Designing a minibinder against an archaeal shikimate kinase

This site on an archaeal shikimate kinase posed a problem of mixed chemistry: aliphatic and aromatic side chains lay among charged groups and loops with exposed backbone. A binder had to cover nonpolar surface while compensating polar groups for the water they lost.

Target sequence: MKLVFIYGPPASGKLTVATELAKLTGFKLFHNHVSIQFVQSIFEFGTKTFWRLTSKYRLEMLEEAAREGVDTIFTFVYSKSEDDKFVKRVIQKIRSHGGHVCLVRLHCEREELVRRVKAAQRRRTGKVSTAKMLNDLFQRYDLNQEIPFHKSLSIDTTRQAPRNAARSIARQHNLVRSAETTRL

Starting minibinder, 70 residues: SDREYLDRALIEMLDMAADFSDEASSGSSRYFELSLTPEDPDSGRYVLTLIYEDKNGNEKKLKVLYELAS

Modelled complex:
């Protein structure tokens, strides 16, 4: 099986690219919001217990996908250093079942990311914008960095349509059966 | 630390809101609202709130404390 692990900061286009890639490949989509929404049905969002269970179930689901030979797309907001242990565990578990991990980095200019997040805030219920919040988080965490211990395919999403990014991923990792092979 | 867990929650809420906004641009009708509201005047503490409609039409709400750097 193959795991396509798409990572990048908020607003980098991870879900849209992953959705287009799932359409092109038929791979199952297990994006970062699925596990969050599952755990939040019982546990208070943002607590230590919430993040412990979210990380646990993400790892277990991806390992079972590898064990059962299910080709999967996963999306993740990577914070350099803080998430390195989790990413290493994912890679180890996939490989231990004979699977292959395809890391895909989506990167985008910070100003564009901030603009996209600000545009999502449509209501004027406070004076401080989400742009300020995101800039503070970028100062505190390395959210737009490459994973340093495994090779990634890097894709700039600042000016590229999600479908074109998905096609590039599928081509570079040979995820779609050739049309010429089908004709023979 | 508790700050790291709350900051992760803020990051994920911003990610969810950006993704919901992209769905709206592609013709999706999913309702959502992202707001940042002061907890008290001049406290430097804010609550990030994400309200959205799930697949069954039920309203869901996420809230996380955000503290401005002094």
């Amino acid at each position: 099986m193959k795991l396509v692990f798409i990572y990048g900061p908020p607003a980098s286009g991870k879900l849209t690219v992953a959705t287009e890639l799932a359409k092109l490949t038929g791979f199952k989509l297990f994006h970062n919001h699925v596990s969050i929404q599952f755990v939040q049905s019982i546990f208070e969002f943002g607590t230590k217990t919430f993040w412990r269970l979210t990380s646990k179930y993400r790892l277990e689901m991806l390992e079972e996908a590898a064990r059962e030979g299910v080709d999967t797309i996963f999306t993740f907001v990577y914070s350099k250093s803080e998430d390195d242990k989790f990413v290493k565990r994912v890679i180890q578990k996939i490989r231990s079942h004979g699977g292959h991990v395809c890391l895909v980095r989506l990167h985008c200019e910070r100003e564009e990311l901030v603009r996209r997040v600000k545009a999502a805030q449509r209501r004027r219920t406070g004076k401080v914008s989400t742009a300020k919040m995101l800039n503070d988080l970028f100062q505190r965490y390395d959210l737009n960095q490459e994973i340093p211990f495994h090779k990634s395919l890097s894709i700039d999403t600042t000016r590229q349509a999600p479908r074109n990014a998905a096609r590039s991923i599928a081509r570079q990792h040979n995820l779609v059966r050739s049309a010429e092979t089908t004709r023979l | 630390s508790d700050r790291e867990y709350l900051d992760r929650a803020l990051i994920e809420m911003l990610d969810m809101a950006a993704d919901f906004s992209d769905e709206a641009s592609s013709g999706s009708s999913r309702y959502f609202e992202l707001s940042l509201t002061p907890e008290d005047p001049d406290s430097g503490r804010y609550v990030l709130t994400l309200i959205y409609e799930d697949k069954n039409g039920n309203e869901k709400k996420l809230k996380v404390l955000y503290e401005l750097a002094s």

All structures and outcomes here were computed, and none was measured in an experiment. The binder met the target through a long helix and three strands. Each mutant was made from, and compared with, the best design so far, called the incumbent.

1. The mutant combining E12Y, D22S, E33D and Y66F came out behind the starting design in the prediction. On the binder's helix, Tyr12 replaced a hydrogen bond to target Asn32 with one to Arg58, while position 22 still only grazed target Thr16. On the first strand, Asp33 shifted a salt bridge from target Arg123 to Arg122. On the third, Phe66 lost the tyrosine's contacts with target Met133 and Asp136. This mutant alone could not show which change was costly.

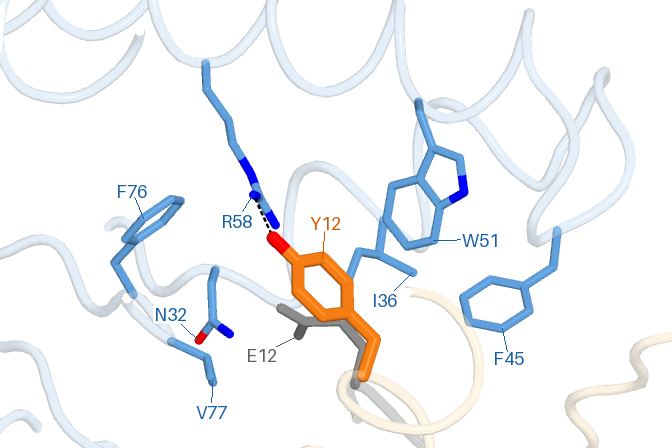
E12Y, with the old side chain in gray, the new one in orange and target residues, including Asn32, Trp51 and Arg58, in blue. Throughout, dashed lines are the polar contacts of just the one model drawn; the discussion ignores those that don't recur across predictions.

2. With L68P, predicted binding was improved. In the binder's C-terminal loop, leucine had only brushed target Lys132 and Asp136. Proline rested against target Val128, and the backbone of neighboring binder Ala69 gained hydrogen bonds to target Lys132 and Asp136. Proline restricts backbone rotation, so it may have held the tail in a shape suited to these bonds. This mutant became the incumbent.

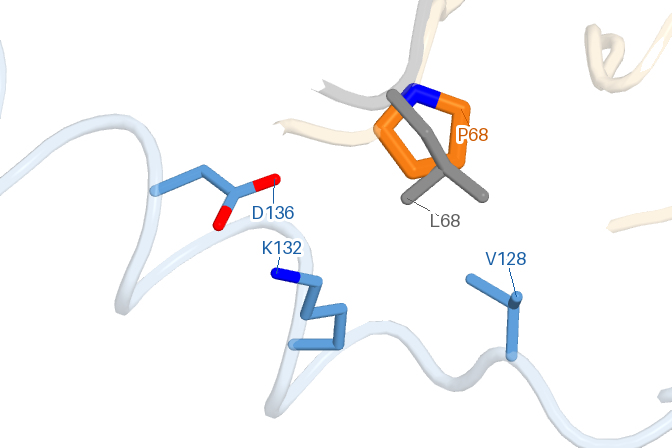
L68P with target Val128, Lys132 and Asp136.

3. Together, R3G, I11V, L14F and L62M had a negative predicted effect. In the helix, Gly3 removed a positive charge near target Arg140, Val11 kept the isoleucine's partners, and Phe14 added target Pro10 and Leu137 to those of the leucine. On the third strand, Met62 stayed against target Gln40 and Phe45, but the tail lost contacts with target Val128 and Lys132. Crowding by the ring or glycine's poor helix propensity may have outweighed the gains.

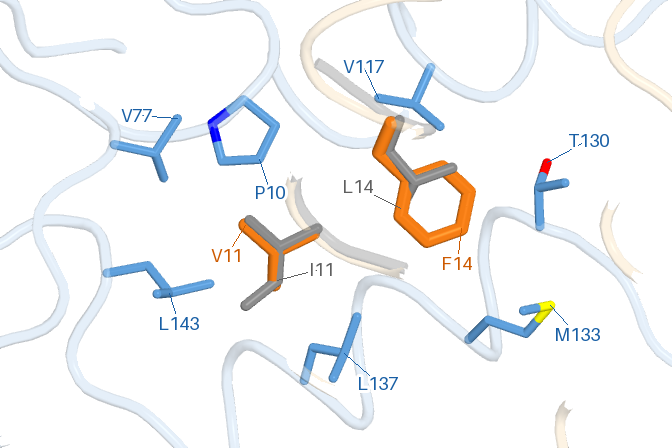
L14F and I11V among target Pro10, Val77, Met133 and Leu137.

4. Y66F alone was expected to give a weaker binder. Binder Tyr66 had lain against target Met133 and hydrogen-bonded to Asp136, whereas phenylalanine made no lasting contact. Since the two differ only by a hydroxyl, that group probably also anchored the ring against the methionine.

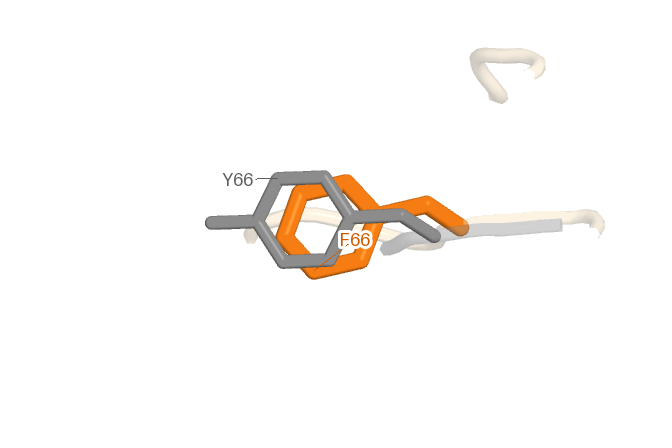
Y66F, with the old binder laid onto the new pose and no target residue near enough to draw.

5. S21Q greatly reduced predicted binding. This helix position touched target Ala120 both before and after, but the binder as a whole shifted. Binder Ile11, Glu12 and Met13 lost contact with target Pro10, Trp51 and Phe45, respectively. The longer side chain may have been accommodated at the expense of packing farther along the helix.

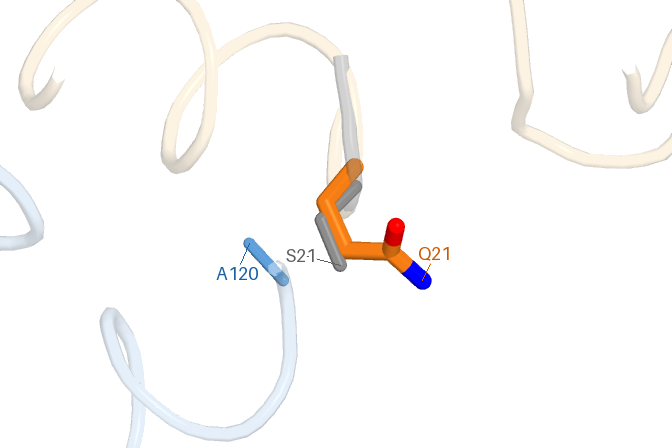
S21Q beside target Ala120.

6. The E67Y mutant was inferior by the score. Neither residue at this loop position had a persistent target partner, so local contacts did not explain the result. Elsewhere, the losses included a backbone hydrogen bond between binder Leu36 and target Arg123.

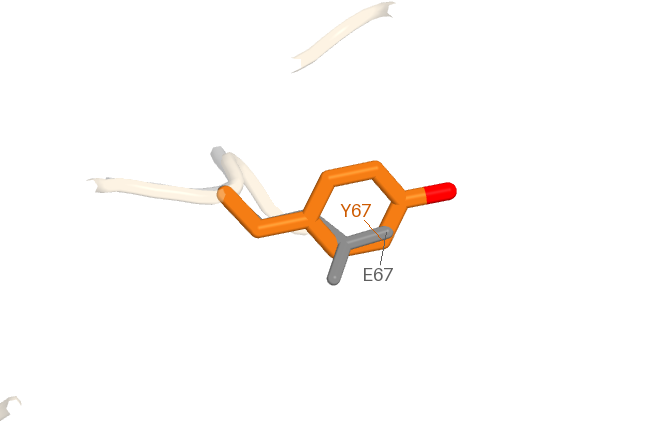
E67Y, with no target residue close enough to show.

7. I11M, S21Q, S26A and K55D together came out ahead in the prediction. Binder Met11 kept the isoleucine's contacts with target Pro10, Val77, Leu137 and Leu143 and also reached Tyr141, suggesting that a long, flexible side chain suited this pocket. Binder Gln21 now touched target Ala119 as well as Ala120 and hydrogen-bonded to Arg122. Helix position 26 and loop position 55 remained clear of the target, although alanine may have steadied the helix. Because S21Q alone had fared badly, its effect apparently depended on its companions, and no single substitution could be credited. All four passed into the new incumbent alongside L68P.

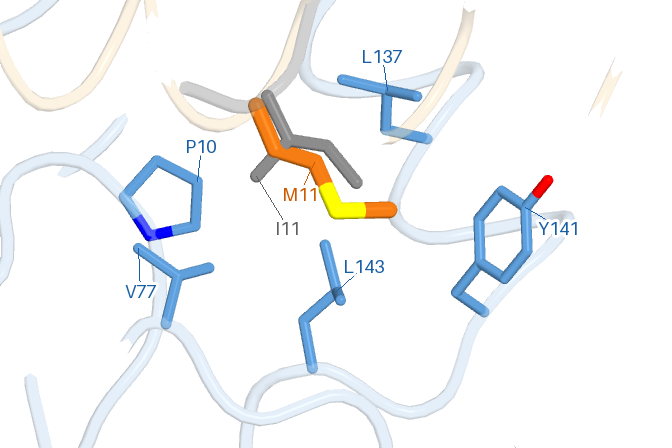
I11M among target Pro10, Val77, Leu137, Tyr141 and Leu143.

8. E12T left predicted binding essentially unchanged. In the binder's helix, threonine retained contact with target Trp51 but gave up Ile36, Val77 and the hydrogen bond to Asn32. Those interactions may have done little more than repay the cost of partly burying a glutamate. The incumbent was kept.

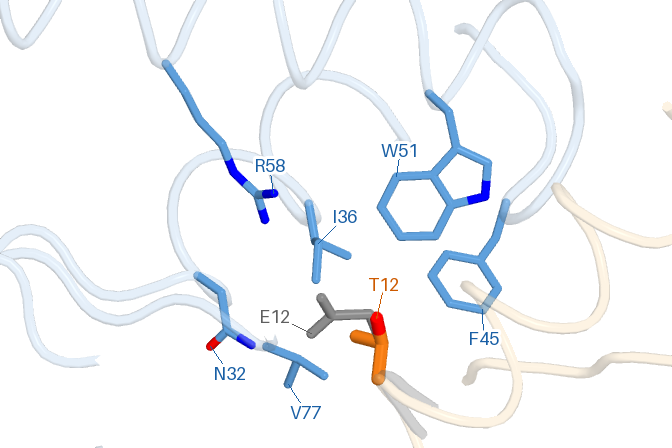
E12T with target Asn32, Ile36, Trp51 and Val77.

9. The predicted effect of K60Q was neutral, and it was not adopted. Lysine and glutamine alike only skimmed target Gln40 from the third strand, so the charge there appeared to matter little.

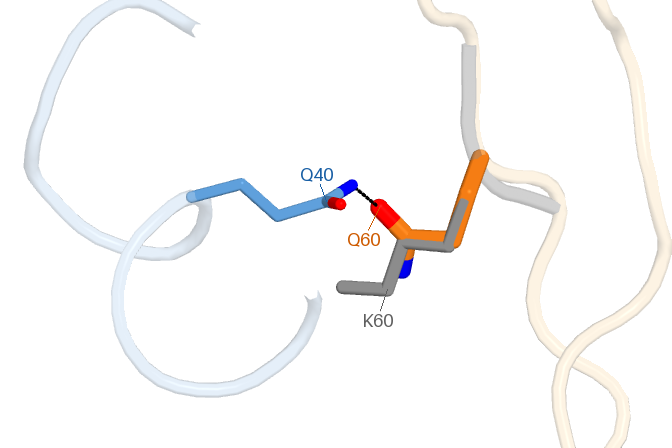
K60Q beside target Gln40.

10. E12D came out about level in the prediction. The shorter acid still hydrogen-bonded to target Asn32 and touched Ile36 and Trp51, though it no longer reached Val77. As with threonine, this suggested that glutamate's full length was unnecessary. Binder Glu12 stayed.

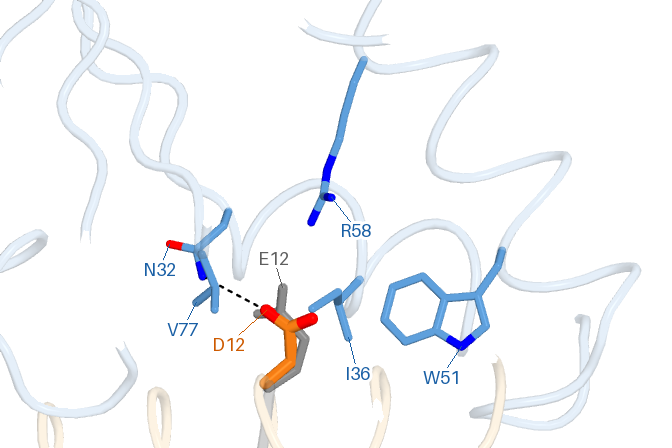
E12D with target Asn32, Ile36, Trp51 and Val77.

11. K61S made no clear difference to predicted binding and was set aside. This third-strand position hydrogen-bonded to target Gln40 through its backbone, which serine could supply just as lysine had.

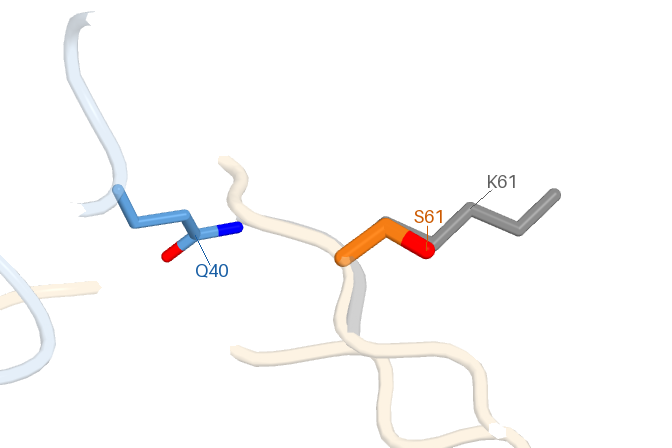
K61S beside target Gln40.

12. The mutant carrying F32V, K60R, P68T and A69L was expected to be a much weaker binder. On the first strand, Val32 exchanged the phenylalanine's packing against target Arg122 for a backbone hydrogen bond, while binder Arg60 remained peripheral. In the tail, Thr68 still touched target Val128, and Leu69 lay against target Asp136 and Arg140, but the backbone bonds to target Lys132 and Asp136 were gone. Those bonds had arrived with proline, making its removal a plausible but unisolated cause.

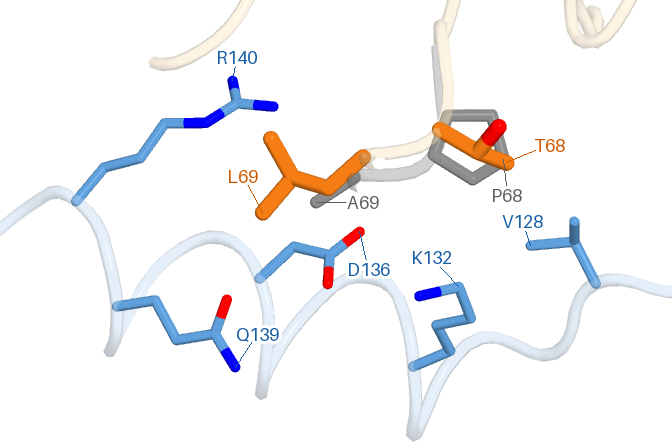
A69L and P68T with target Val128, Lys132, Asp136 and Arg140.

13. Predicted binding was reduced by the combination of R8I, M11L, M16S and K61N. In the helix, Ile8 still touched target Trp51 but could not replace arginine's salt bridge to target Asp83 or its hydrogen bond to the Val77 backbone. Binder Leu11 lost target Val77 and Tyr141. Binder Ser16 traded packing for a hydrogen bond with target His33, and binder Asn61 kept the backbone bond to target Gln40. The missing polar anchor and the less filled pocket were both likely contributors.

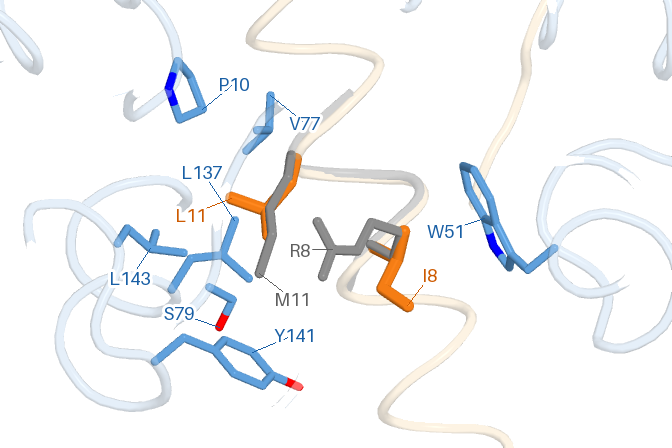
M11L and R8I with target Pro10, Trp51, Val77 and Tyr141.

14. On its own, A69L was about equal to the incumbent by the score and was not retained. With binder Pro68 present, the backbone bonds to target Lys132 and Asp136 survived. Leucine added contacts with target Gln139 and Arg140 to no evident benefit, perhaps because these polar residues offered little hydrophobic burial. This substitution alone therefore did not account for mutant 12.

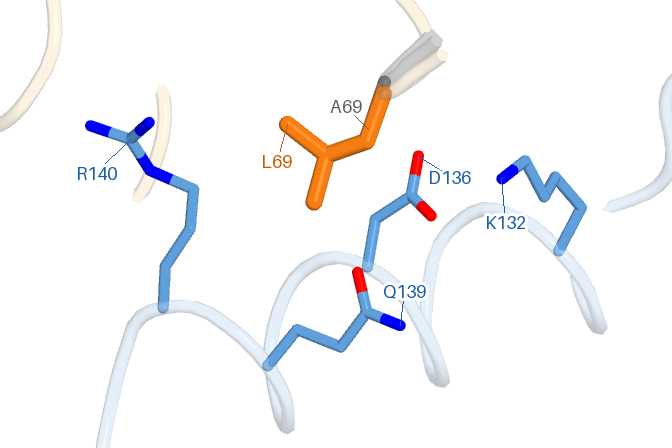
A69L with target Lys132, Asp136, Gln139 and Arg140.

15. For Y66L, the predicted effect was negative. Leucine preserved contact with target Met133 but could not hydrogen-bond to Asp136, and binder Leu14 and Leu48 both lost touch with that methionine. Together with Y66F, this suggested that a nonpolar side chain was insufficient here.

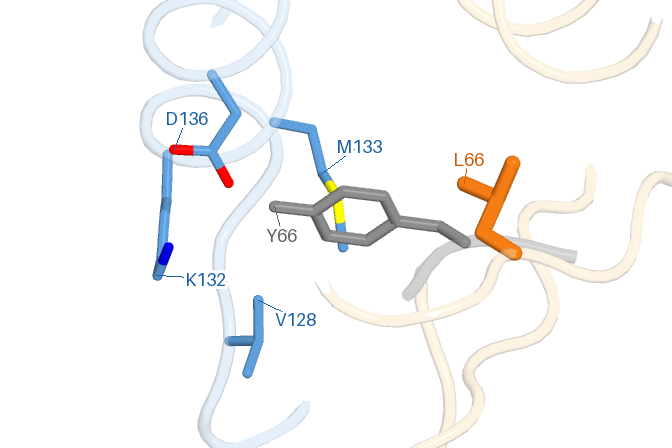
Y66L with target Val128, Lys132, Met133 and Asp136.

16. D15F fell behind in the prediction. From the middle of the helix, aspartate had formed a salt bridge with target Lys14 and hydrogen bonds with target Asn32 and the Ala11 backbone. Phenylalanine lay against target Pro10, Lys14, Asn32 and Val77 but made none of these bonds. It probably covered polar groups while leaving them without a partner.

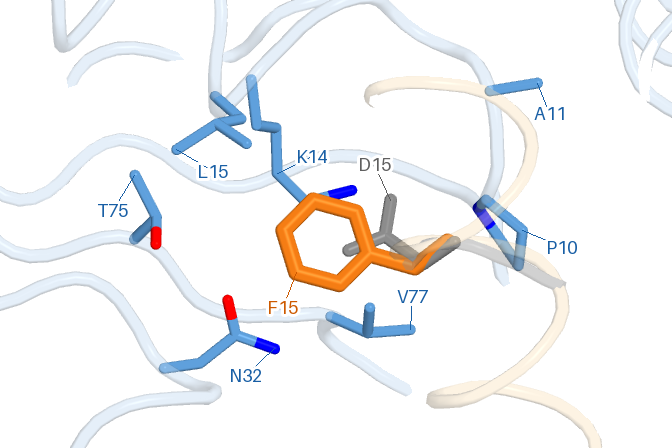
D15F among target Pro10, Ala11, Lys14, Asn32 and Val77.

17. After R3Q, predicted binding was about the same, and the incumbent stood. Near the start of the helix, glutamine removed a like charge beside target Arg140 but also gave up close packing against it. The two effects may have canceled, or both may have been small.

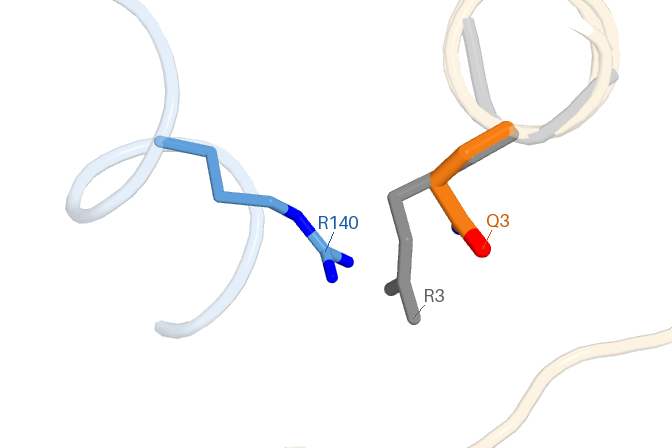
R3Q beside target Arg140.

The best design overall was mutant 7, which carried I11M, S21Q, S26A, K55D and L68P and was expected to be a far stronger binder than the starting design.

Final sequence: SDREYLDRALMEMLDMAADFQDEASAGSSRYFELSLTPEDPDSGRYVLTLIYEDDNGNEKKLKVLYEPAS

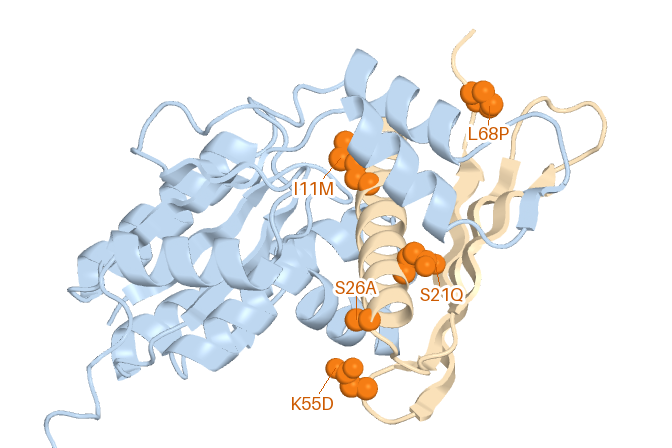
The final complex, with the target in pale blue, the binder in pale orange and the side chains that differ from the start as orange spheres.

The predictions favored a helix that combined nonpolar packing with well-placed charges. In the best design, binder Met11 filled the pocket around target Val77 and Tyr141, and binder Leu14 met target Val117 and Met133. Binder Asp15 paired with target Lys14, and binder Arg8 with target Asp83. Of these four positions, only 15 was tested alone.

Beyond the helix, the predictions favored tyrosine at binder position 66, offering a ring to target Met133 and a hydroxyl to Asp136, and proline at 68, which appeared to position the tail's backbone. Binder positions 3, 12, 60, 61 and 69 tolerated the single substitutions tried. The changes to avoid, by prediction, were replacing the binder's Asp15 or Tyr66 with purely nonpolar side chains, placing tyrosine at 67, and introducing Gln21 without its accompanying substitutions.